# Nanobody variants against a bacterial ester cyclase

Target, a bacterial ester cyclase: MSVEENIKTVKKFYRLIEENKYDEVKNLCHPDFKFYSQVDTPLNSEQFIVQEKGHMDAFPGFTMRIHEIFARDDKVACYLIFEGVQTREFLGHPASGRKVRFSLMFMITLKDGKYIEKRAHYNTADILRLILPSNSGHAAK

Starting nanobody, numbered sequentially along the chain: QLQLVESGGGLVQAGGSMRLSCAASRNLILYVTGWHRQAPGKQRELVAKIYEDVIYYADSVKGRFTISRDNTKNTVYLQMNSLKVEDTAVYYCAAIHVQFGERYWGQGTQVTVSS

Structure prediction before any mutation:
């Protein structure tokens, strides 16, 4: 697949996530798909979809905007901005009503027009700090 | 499957102190952990939680309770100072896997604060 086609696939992937169309997201995953976050224990496509939906469901109506996108050969690098309001429980923290805005970095490898690998970098602790009341988070020294 | 076992509860006078422990059957690196409590006839409420260096306390316990975690011992602690009668409850340890969102509970330990 061309670089241009790979970029279109990545843009479609994030549009489908915003639209809560996870069956279509799974169809963009290669059978051998592996997802890596900040640790090298991969998830397969089913496990990745469970994680993704579980996280996004805390922020109904969220947006994921591609701020920068680059492609070369079979790889696409993507800088995204997530924005949402926490109106449901997230990782045990009750709905805060707080707005979150944070960036994510992805490196994606495509094979035959499908995701075969996705590497994601974001910081769960930073996201949790955004949903805490301004005077309740205690920084460890 | 993660197992959580609380200890350290009991009877204490108002103004006193008590330390709860929660031993986990495996490492807690990928878990948000914390404590909830349930008084008779009331809903279970979040008391404190910890993930890495991010800590949360409910307003009702802020300044009196301290949560900590020792990842080398797979143990979460709750130090409770300046205890009040309204702190009387069953205290539950909880852990939530950051990737899968699976939630695990301990059996609970009773804390009773007498006036």
């Amino acid at each position: 697949m061309s670089v241009e086609e790979n970029i279109k696939t990545v843009k479609k992937f994030y549009r489908l996530i915003e639209e809560n169309k996870y069956d279509e997201v799974k169809n963009l995953c290669h059978p051998d798909f592996k997802f890596y976050s900040q640790v090298d224990t991969p998830l397969n496509s089913e496990q990745f979809i469970v994680q993704e939906k579980g996280h996004m469901d805390a922020f109904p109506g969220f947006t994921m905007r591609i701020h920068e996108i680059f492609a070369r050969d079979d790889k696409v690098a993507c800088y995204l901005i997530f924005e949402g309001v926490q109106t449901r429980e997230f990782l045990g923290h009750p709905a805060s009503g707080r707005k979150v805005r944070f960036s994510l970095m992805f490196m994606i490898t495509l094979k035959d027009g499908k995701y075969i690998e996705k590497r994601a970098h974001y910081n769960t602790a930073d996201i949790l700090r955004l949903i805490l009341p301004s005077n309740s988070g205690h920084a460890a020294k | 499957q993660l197992q959580l076992v609380e200890s350290g509860g009991g009877l204490v006078q108002a103004g006193g102190s008590m330390r709860l422990s929660c031993a986990a059957s495996r490492n807690l690196i990928l878990y948000v952990t914390g404590w909830h409590r349930q008084a008779p006839g009331k809903q279970r409420e979040l008391v404190a939680k910890i993930y890495e260096d991010v800590i949360y306390y409910a307003d009702s316990v802020k300044g009196r309770f301290t949560i900590s975690r020792d990842n080398t011992k797979n143990t979460v602690y709750l130090q409770m100072n300046s205890l009040k009668v309204e702190d009387t409850a069953v205290y539950y340890c909880a852990a939530i896997h950051v990737q899968f969102g699976e939630r695990y509970w301990g059996q609970g330990t009773q804390v009773t604060v007498s006036s």

All structures and binding outcomes here are computed predictions, not experimental measurements.

## Round 1: E52→D

The starting nanobody is the first reference, and its CDR2 residue E52 only grazes target A125. What happens when this acidic side chain is shortened?

The modelled interaction gets stronger, and the variant becomes the reference. D52 still only grazes A125, so its own contacts do not explain the gain. The effect may be indirect: binder K49 gains a hydrogen bond to target H93 and binder V98 meets target T124, although contacts with target H138 and Q47 are lost.

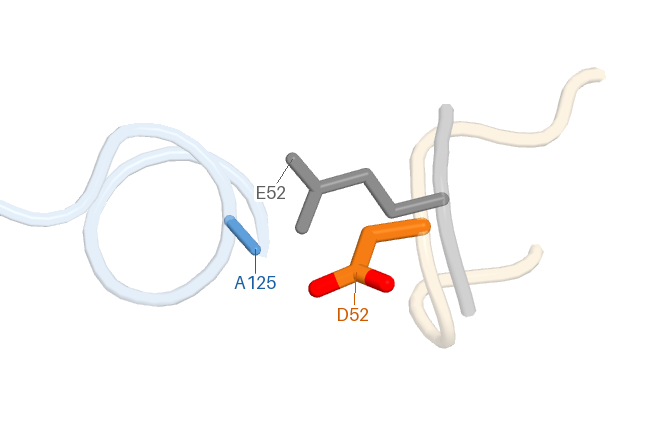
E52→D beside target A125, with the old side chain in gray, the new one in orange and target residues in blue. Only one of the repeated predictions is pictured each time, with dashes for its possible hydrogen bonds; the text goes by what most predictions agree on, which may be fewer bonds.

## Round 2: D52→E + I96→V

Binder D52 sits at the edge of target A125, while I96 in CDR3 rests against target L91. How does the design fare with glutamate restored and the isoleucine trimmed?

It scores below the reference and is dropped. E52 still brushes A125 and V96 still meets L91, but binder V54 loses target L128. Undoing the previous mutation could account for the decline, so the valine's part is uncertain.

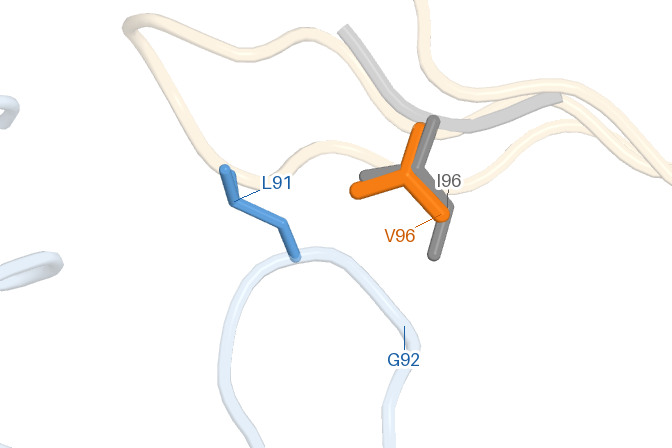
I96→V with target L91 and G92.

## Round 3: D52→N + Y56→W + V98→I

Binder D52 skims target A125, and Y56 in CDR2 lies against target H93, L132 and P133. V98 in CDR3 touches target L91 and T124, and its backbone hydrogen-bonds to target H55. What follows from neutralizing the first residue and enlarging the others?

The modelled interaction is essentially unchanged, and the reference stays. All three replacements keep their predecessors' contacts, which suggests that these related side chains are tolerated. New hydrogen bonds elsewhere, to target G92 and Q51, bring no net advantage.

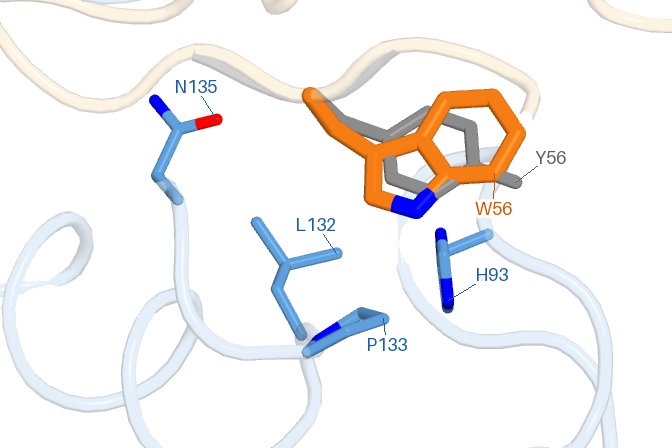
Y56→W with target H93, L132, P133 and N135.

## Round 4: V32→I + R103→Y

V32 in CDR1 only just reaches target L91 and L128, and R103 in CDR3 forms a salt bridge with target E89. Does it matter if the valine grows and the arginine becomes aromatic?

The variant scores about level with the reference and is not kept. I32 fits more closely against both leucines, while Y103 hydrogen-bonds to E89 and touches target G92. These gains may offset the loss of the salt bridge and of binder V98's contact with L91.

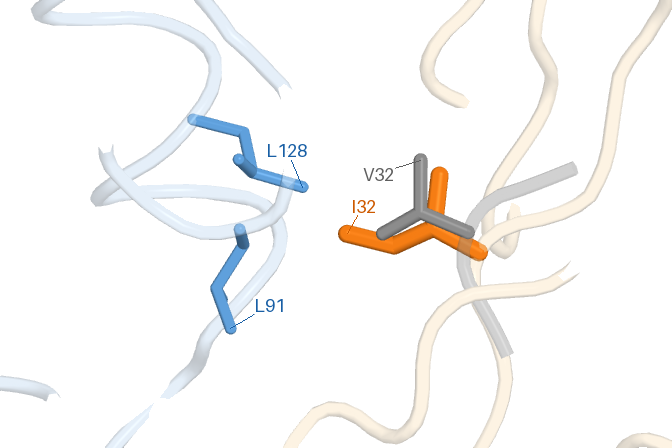
V32→I with target L91 and L128.

## Round 5: V98→M + R103→K

Binder V98 lies against target L91 and T124 with its backbone bonded to target H55, and binder R103 pairs with target E89. What do an unbranched hydrophobic residue and a different cation do here?

The modelled interaction gets far weaker, and neither mutation is kept. The nanobody cannot be placed reliably on the target, so there are no contacts to explain the drop.

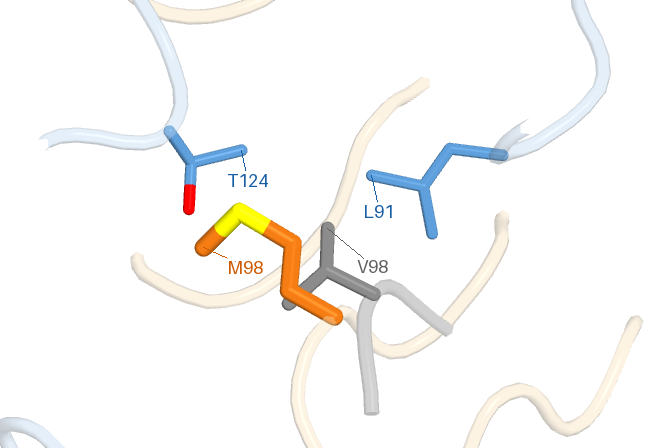
V98→M with target L91 and T124.

## Round 6: D53→W + F100→M

D53 in CDR2 makes a salt bridge with target R129, and F100 in CDR3 leans on target L43. What is the effect of trading the charge for an indole and the phenyl ring for a flexible chain?

This pair scores above the reference and is carried forward. W53 lies against target A125 and R129, while M100 reaches L43 and the target's helical residues Q47 and V50. Binder Q99 also picks up L43, and binder V54 loses target L128. Methionine may follow the helix surface better than a rigid ring, though either mutation could supply the gain.

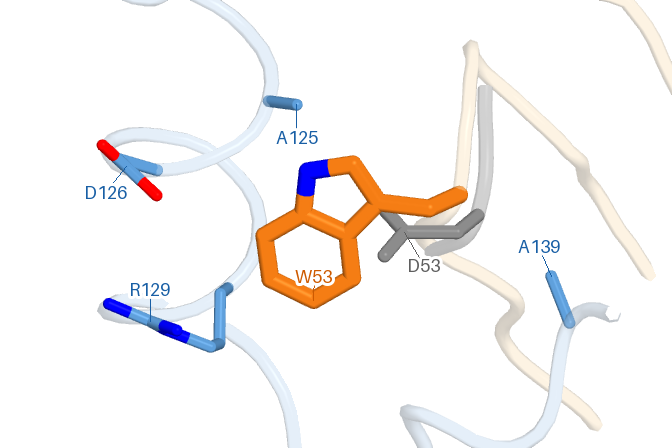
D53→W with target A125, D126, R129 and A139.

## Round 7: D52→E + W53→D + G101→H

Binder D52 now brushes target A125 and A139, binder W53 covers target A125 and R129, and G101 in CDR3 has no lasting contact. What if the first two return to their starting residues and the glycine becomes histidine?

The modelled interaction gets stronger, making this the new reference. E52 lightly touches target N123 and A125, D53 regains its salt bridge, and H101 settles against target G54, H55 and L91. Binder K49 also hydrogen-bonds to the backbone of target G92. Histidine plausibly fills space that glycine leaves empty, but its contribution is not isolated.

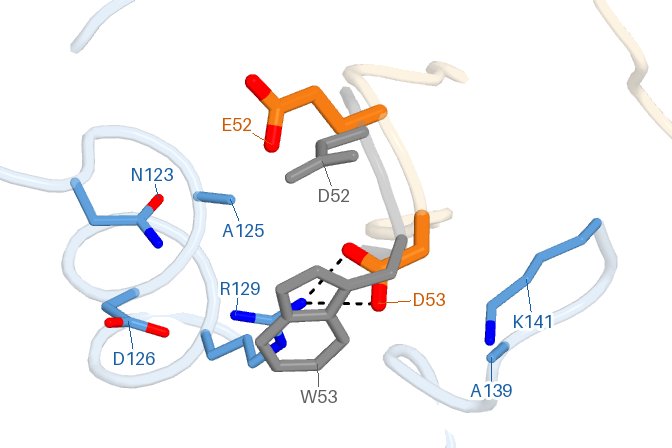
D52→E + W53→D with target residues including N123, A125, D126 and R129.

## Round 8: Y56→N

The ring of binder Y56 rests on target H93 and L132. How does a small amide compare?

It scores about the same, and tyrosine stays. N56 keeps L132 but gives up H93, and the binder's framework residue K62 loses its hydrogen bond to target N135. Neither the ring nor that bond appears essential.

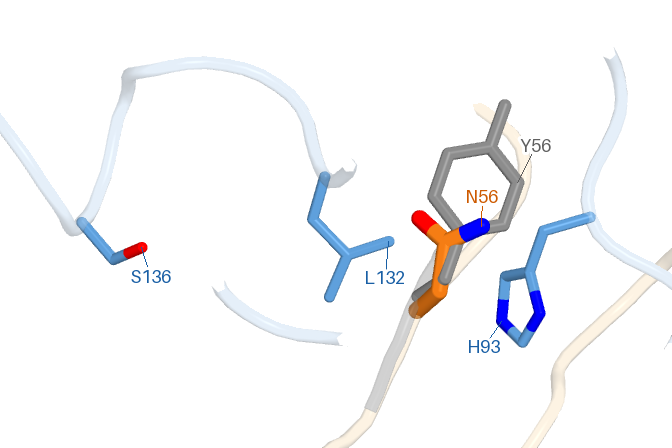
Y56→N with target H93, L132 and S136.

## Round 9: Y51→F + V98→Y

Y51 in CDR2 sits on the target helix at T124, A125 and L128. Binder V98 touches target L91 and bonds through its backbone to target H55. What comes of removing the hydroxyl at 51 and placing a tyrosine at 98?

The variant scores below the reference and is set aside. F51 keeps the same helix contacts. Y98 touches L91 and T124 but lacks the backbone bond, and binder K49 parts from target G92. A bulky ring at 98 may displace the loop, although this round alone cannot separate the mutations.

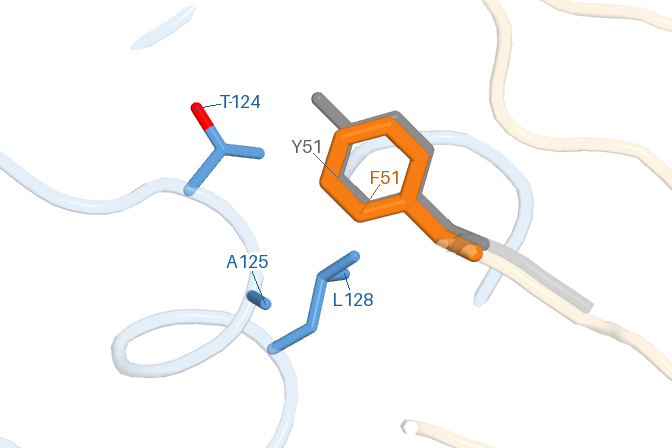
Y51→F with target T124, A125 and L128.

## Round 10: Y51→F

With binder Y51 again on target T124, A125 and L128, what does removing its hydroxyl do alone?

The modelled interaction holds steady, and the reference is retained. F51 meets the same residues, suggesting that the ring does the work. Binder K49's hydrogen bond to target G92 disappears at no evident cost. This points to V98→Y as the likely liability in round 9.

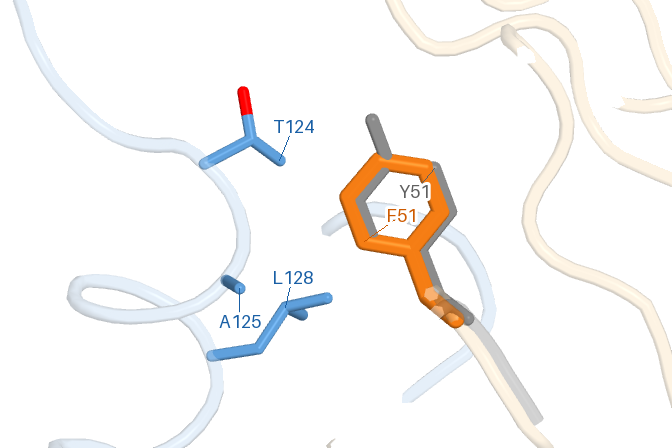
Y51→F beside target T124, A125 and L128.

## Round 11: I55→Q + H97→I

I55 in CDR2 contacts target A140, while H97 in CDR3 grazes target L91. What happens when the first turns polar and the second hydrophobic?

The design scores far below the reference and is discarded. Q55 makes only glancing contact with target L132, S136, G137 and H138, and I97 has no stable partner on the target. Binder K49 and K62 lose their bonds to target G92 and N135, respectively. Lost hydrophobic contact at 55 or an altered CDR3 shape could be responsible.

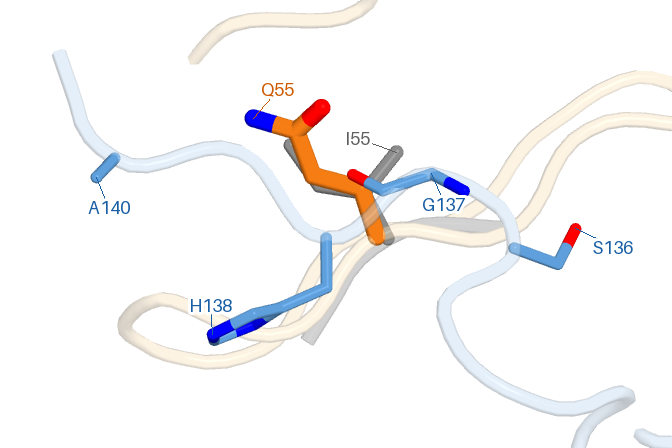
I55→Q with target S136, G137, H138 and A140.

## Round 12: R103→K

Binder R103 forms a salt bridge with target E89. How does lysine perform as the only mutation?

There is no appreciable change in the modelled interaction, so arginine remains. K103 preserves the salt bridge, although binder K62 loses its bond to target N135. The large drop in round 5 therefore probably comes from V98→M, alone or in combination with the lysine.

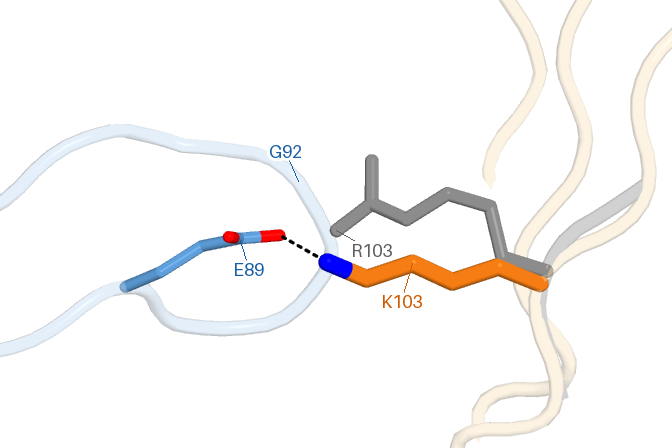
R103→K with target E89 and G92.

## Round 13: Q99→L

Q99 in CDR3 lies against target L43 and Q51. What does a nonpolar residue of similar size do there?

The modelled interaction gets weaker, and glutamine is kept. L99 retains Q51 but loses L43, which binder M100 now touches. This partly polar site may suit a flexible amide better than a branched hydrocarbon.

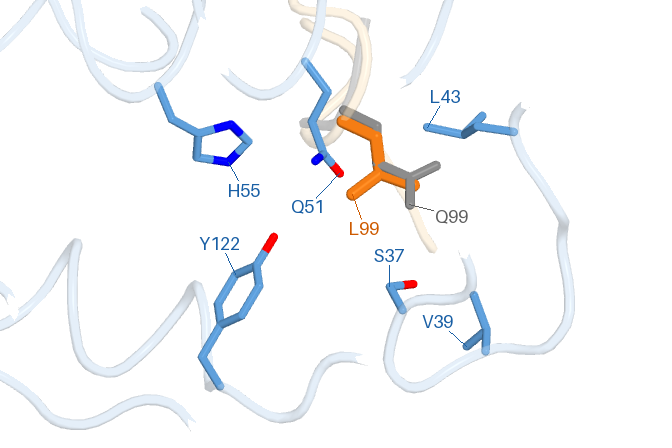
Q99→L with target residues including S37, L43, Q51 and H55.

## Round 14: V32→I + I55→D + Y57→H

Binder V32 touches target L91, binder I55 touches target A140, and Y57 in CDR2 has no persistent contact. How do a larger residue at 32, an acid at 55 and histidine at 57 fare together?

They score below the reference, which stands. I32 adds target L128, but D55 leaves A140 and only skims target L132 and N135, while H57 just reaches N135. The hydrogen bonds to target G92 and N135 are also lost. As in round 11, a polar residue at 55 is a plausible cause, though neither round tests it alone.

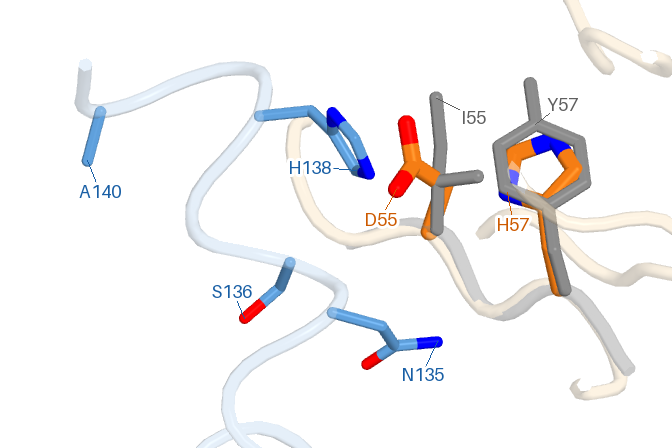
I55→D + Y57→H with target N135, S136, H138 and A140.

## Round 15: M100→H

Binder M100 runs along target Q47 and V50. What changes with an imidazole in its place?

A weaker modelled interaction results, and methionine stays. H100 makes only faint contact with target L43, Q47 and V50, and binder K62 loses its bond to target N135. A rigid, polar ring probably fits this largely nonpolar patch less well.

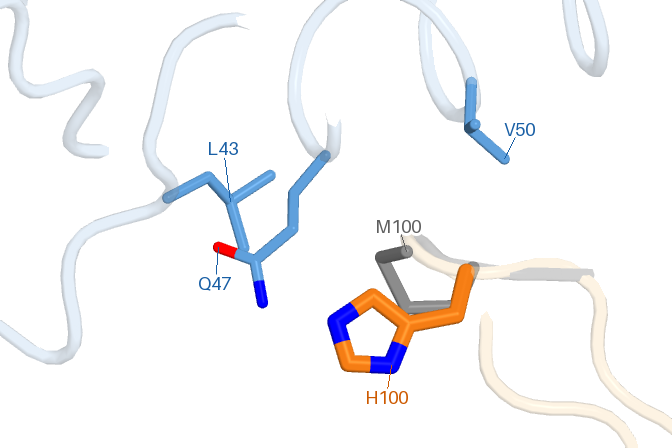
M100→H with target L43, Q47 and V50.

## Round 16: Q99→I

Binder Q99 contacts target L43 and Q51. How does isoleucine, which branches next to the backbone, compare?

It scores below the reference and is not adopted. I99 touches target S37 instead, binder M100 gains L43 but loses target V50, and the hydrogen bonds to target G92 and N135 disappear. Together with the leucine result, this suggests that the site favors glutamine's reach or polarity.

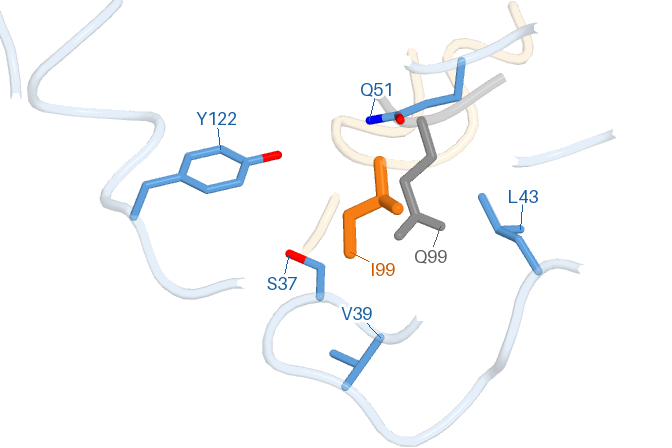
Q99→I with target S37, V39, L43, Q51 and Y122.

## The resulting design

The best design overall comes from round 7: QLQLVESGGGLVQAGGSMRLSCAASRNLILYVTGWHRQAPGKQRELVAKIYEDVIYYADSVKGRFTISRDNTKNTVYLQMNSLKVEDTAVYYCAAIHVQMHERYWGQGTQVTVSS

It differs from the start only by F100→M + G101→H, since positions 52 and 53 return to their original residues. It scores far above the start, and its interface is predicted with moderate confidence.

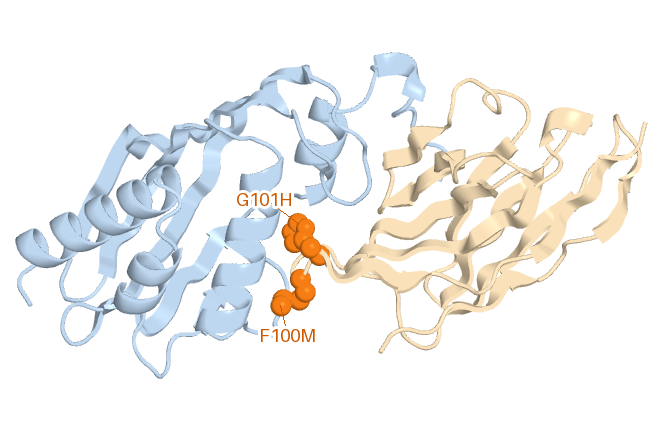
The whole final complex, with the target in pale blue, the binder in pale orange and the side chains changed by F100→M + G101→H as orange spheres.

## What this target wants from a binder

The predictions favor a CDR3 that spans target L43, the helix from Q47 to H55, and L91. Binder position 98 suits valine or isoleucine, with its backbone bonded to H55. Glutamine is preferred at 99, followed by flexible, nonpolar methionine at 100 and histidine at 101. Binder V32 and I96 add hydrophobic contact around target L91, and either arginine or lysine at binder position 103 pairs with target E89.

In CDR2, the favored design places an aromatic ring at 51 on target T124, A125 and L128. Binder D53 and V54 meet target R129, and binder K49 bonds to the target backbone at L91 and G92. A hydrophobic residue appears preferable at 55, whereas 56 accepts both large and small side chains.

The predictions argue against leucine or isoleucine at binder position 99 and histidine at 100. Less directly, they also disfavor methionine or tyrosine at 98 and, more tentatively, polar residues at 55.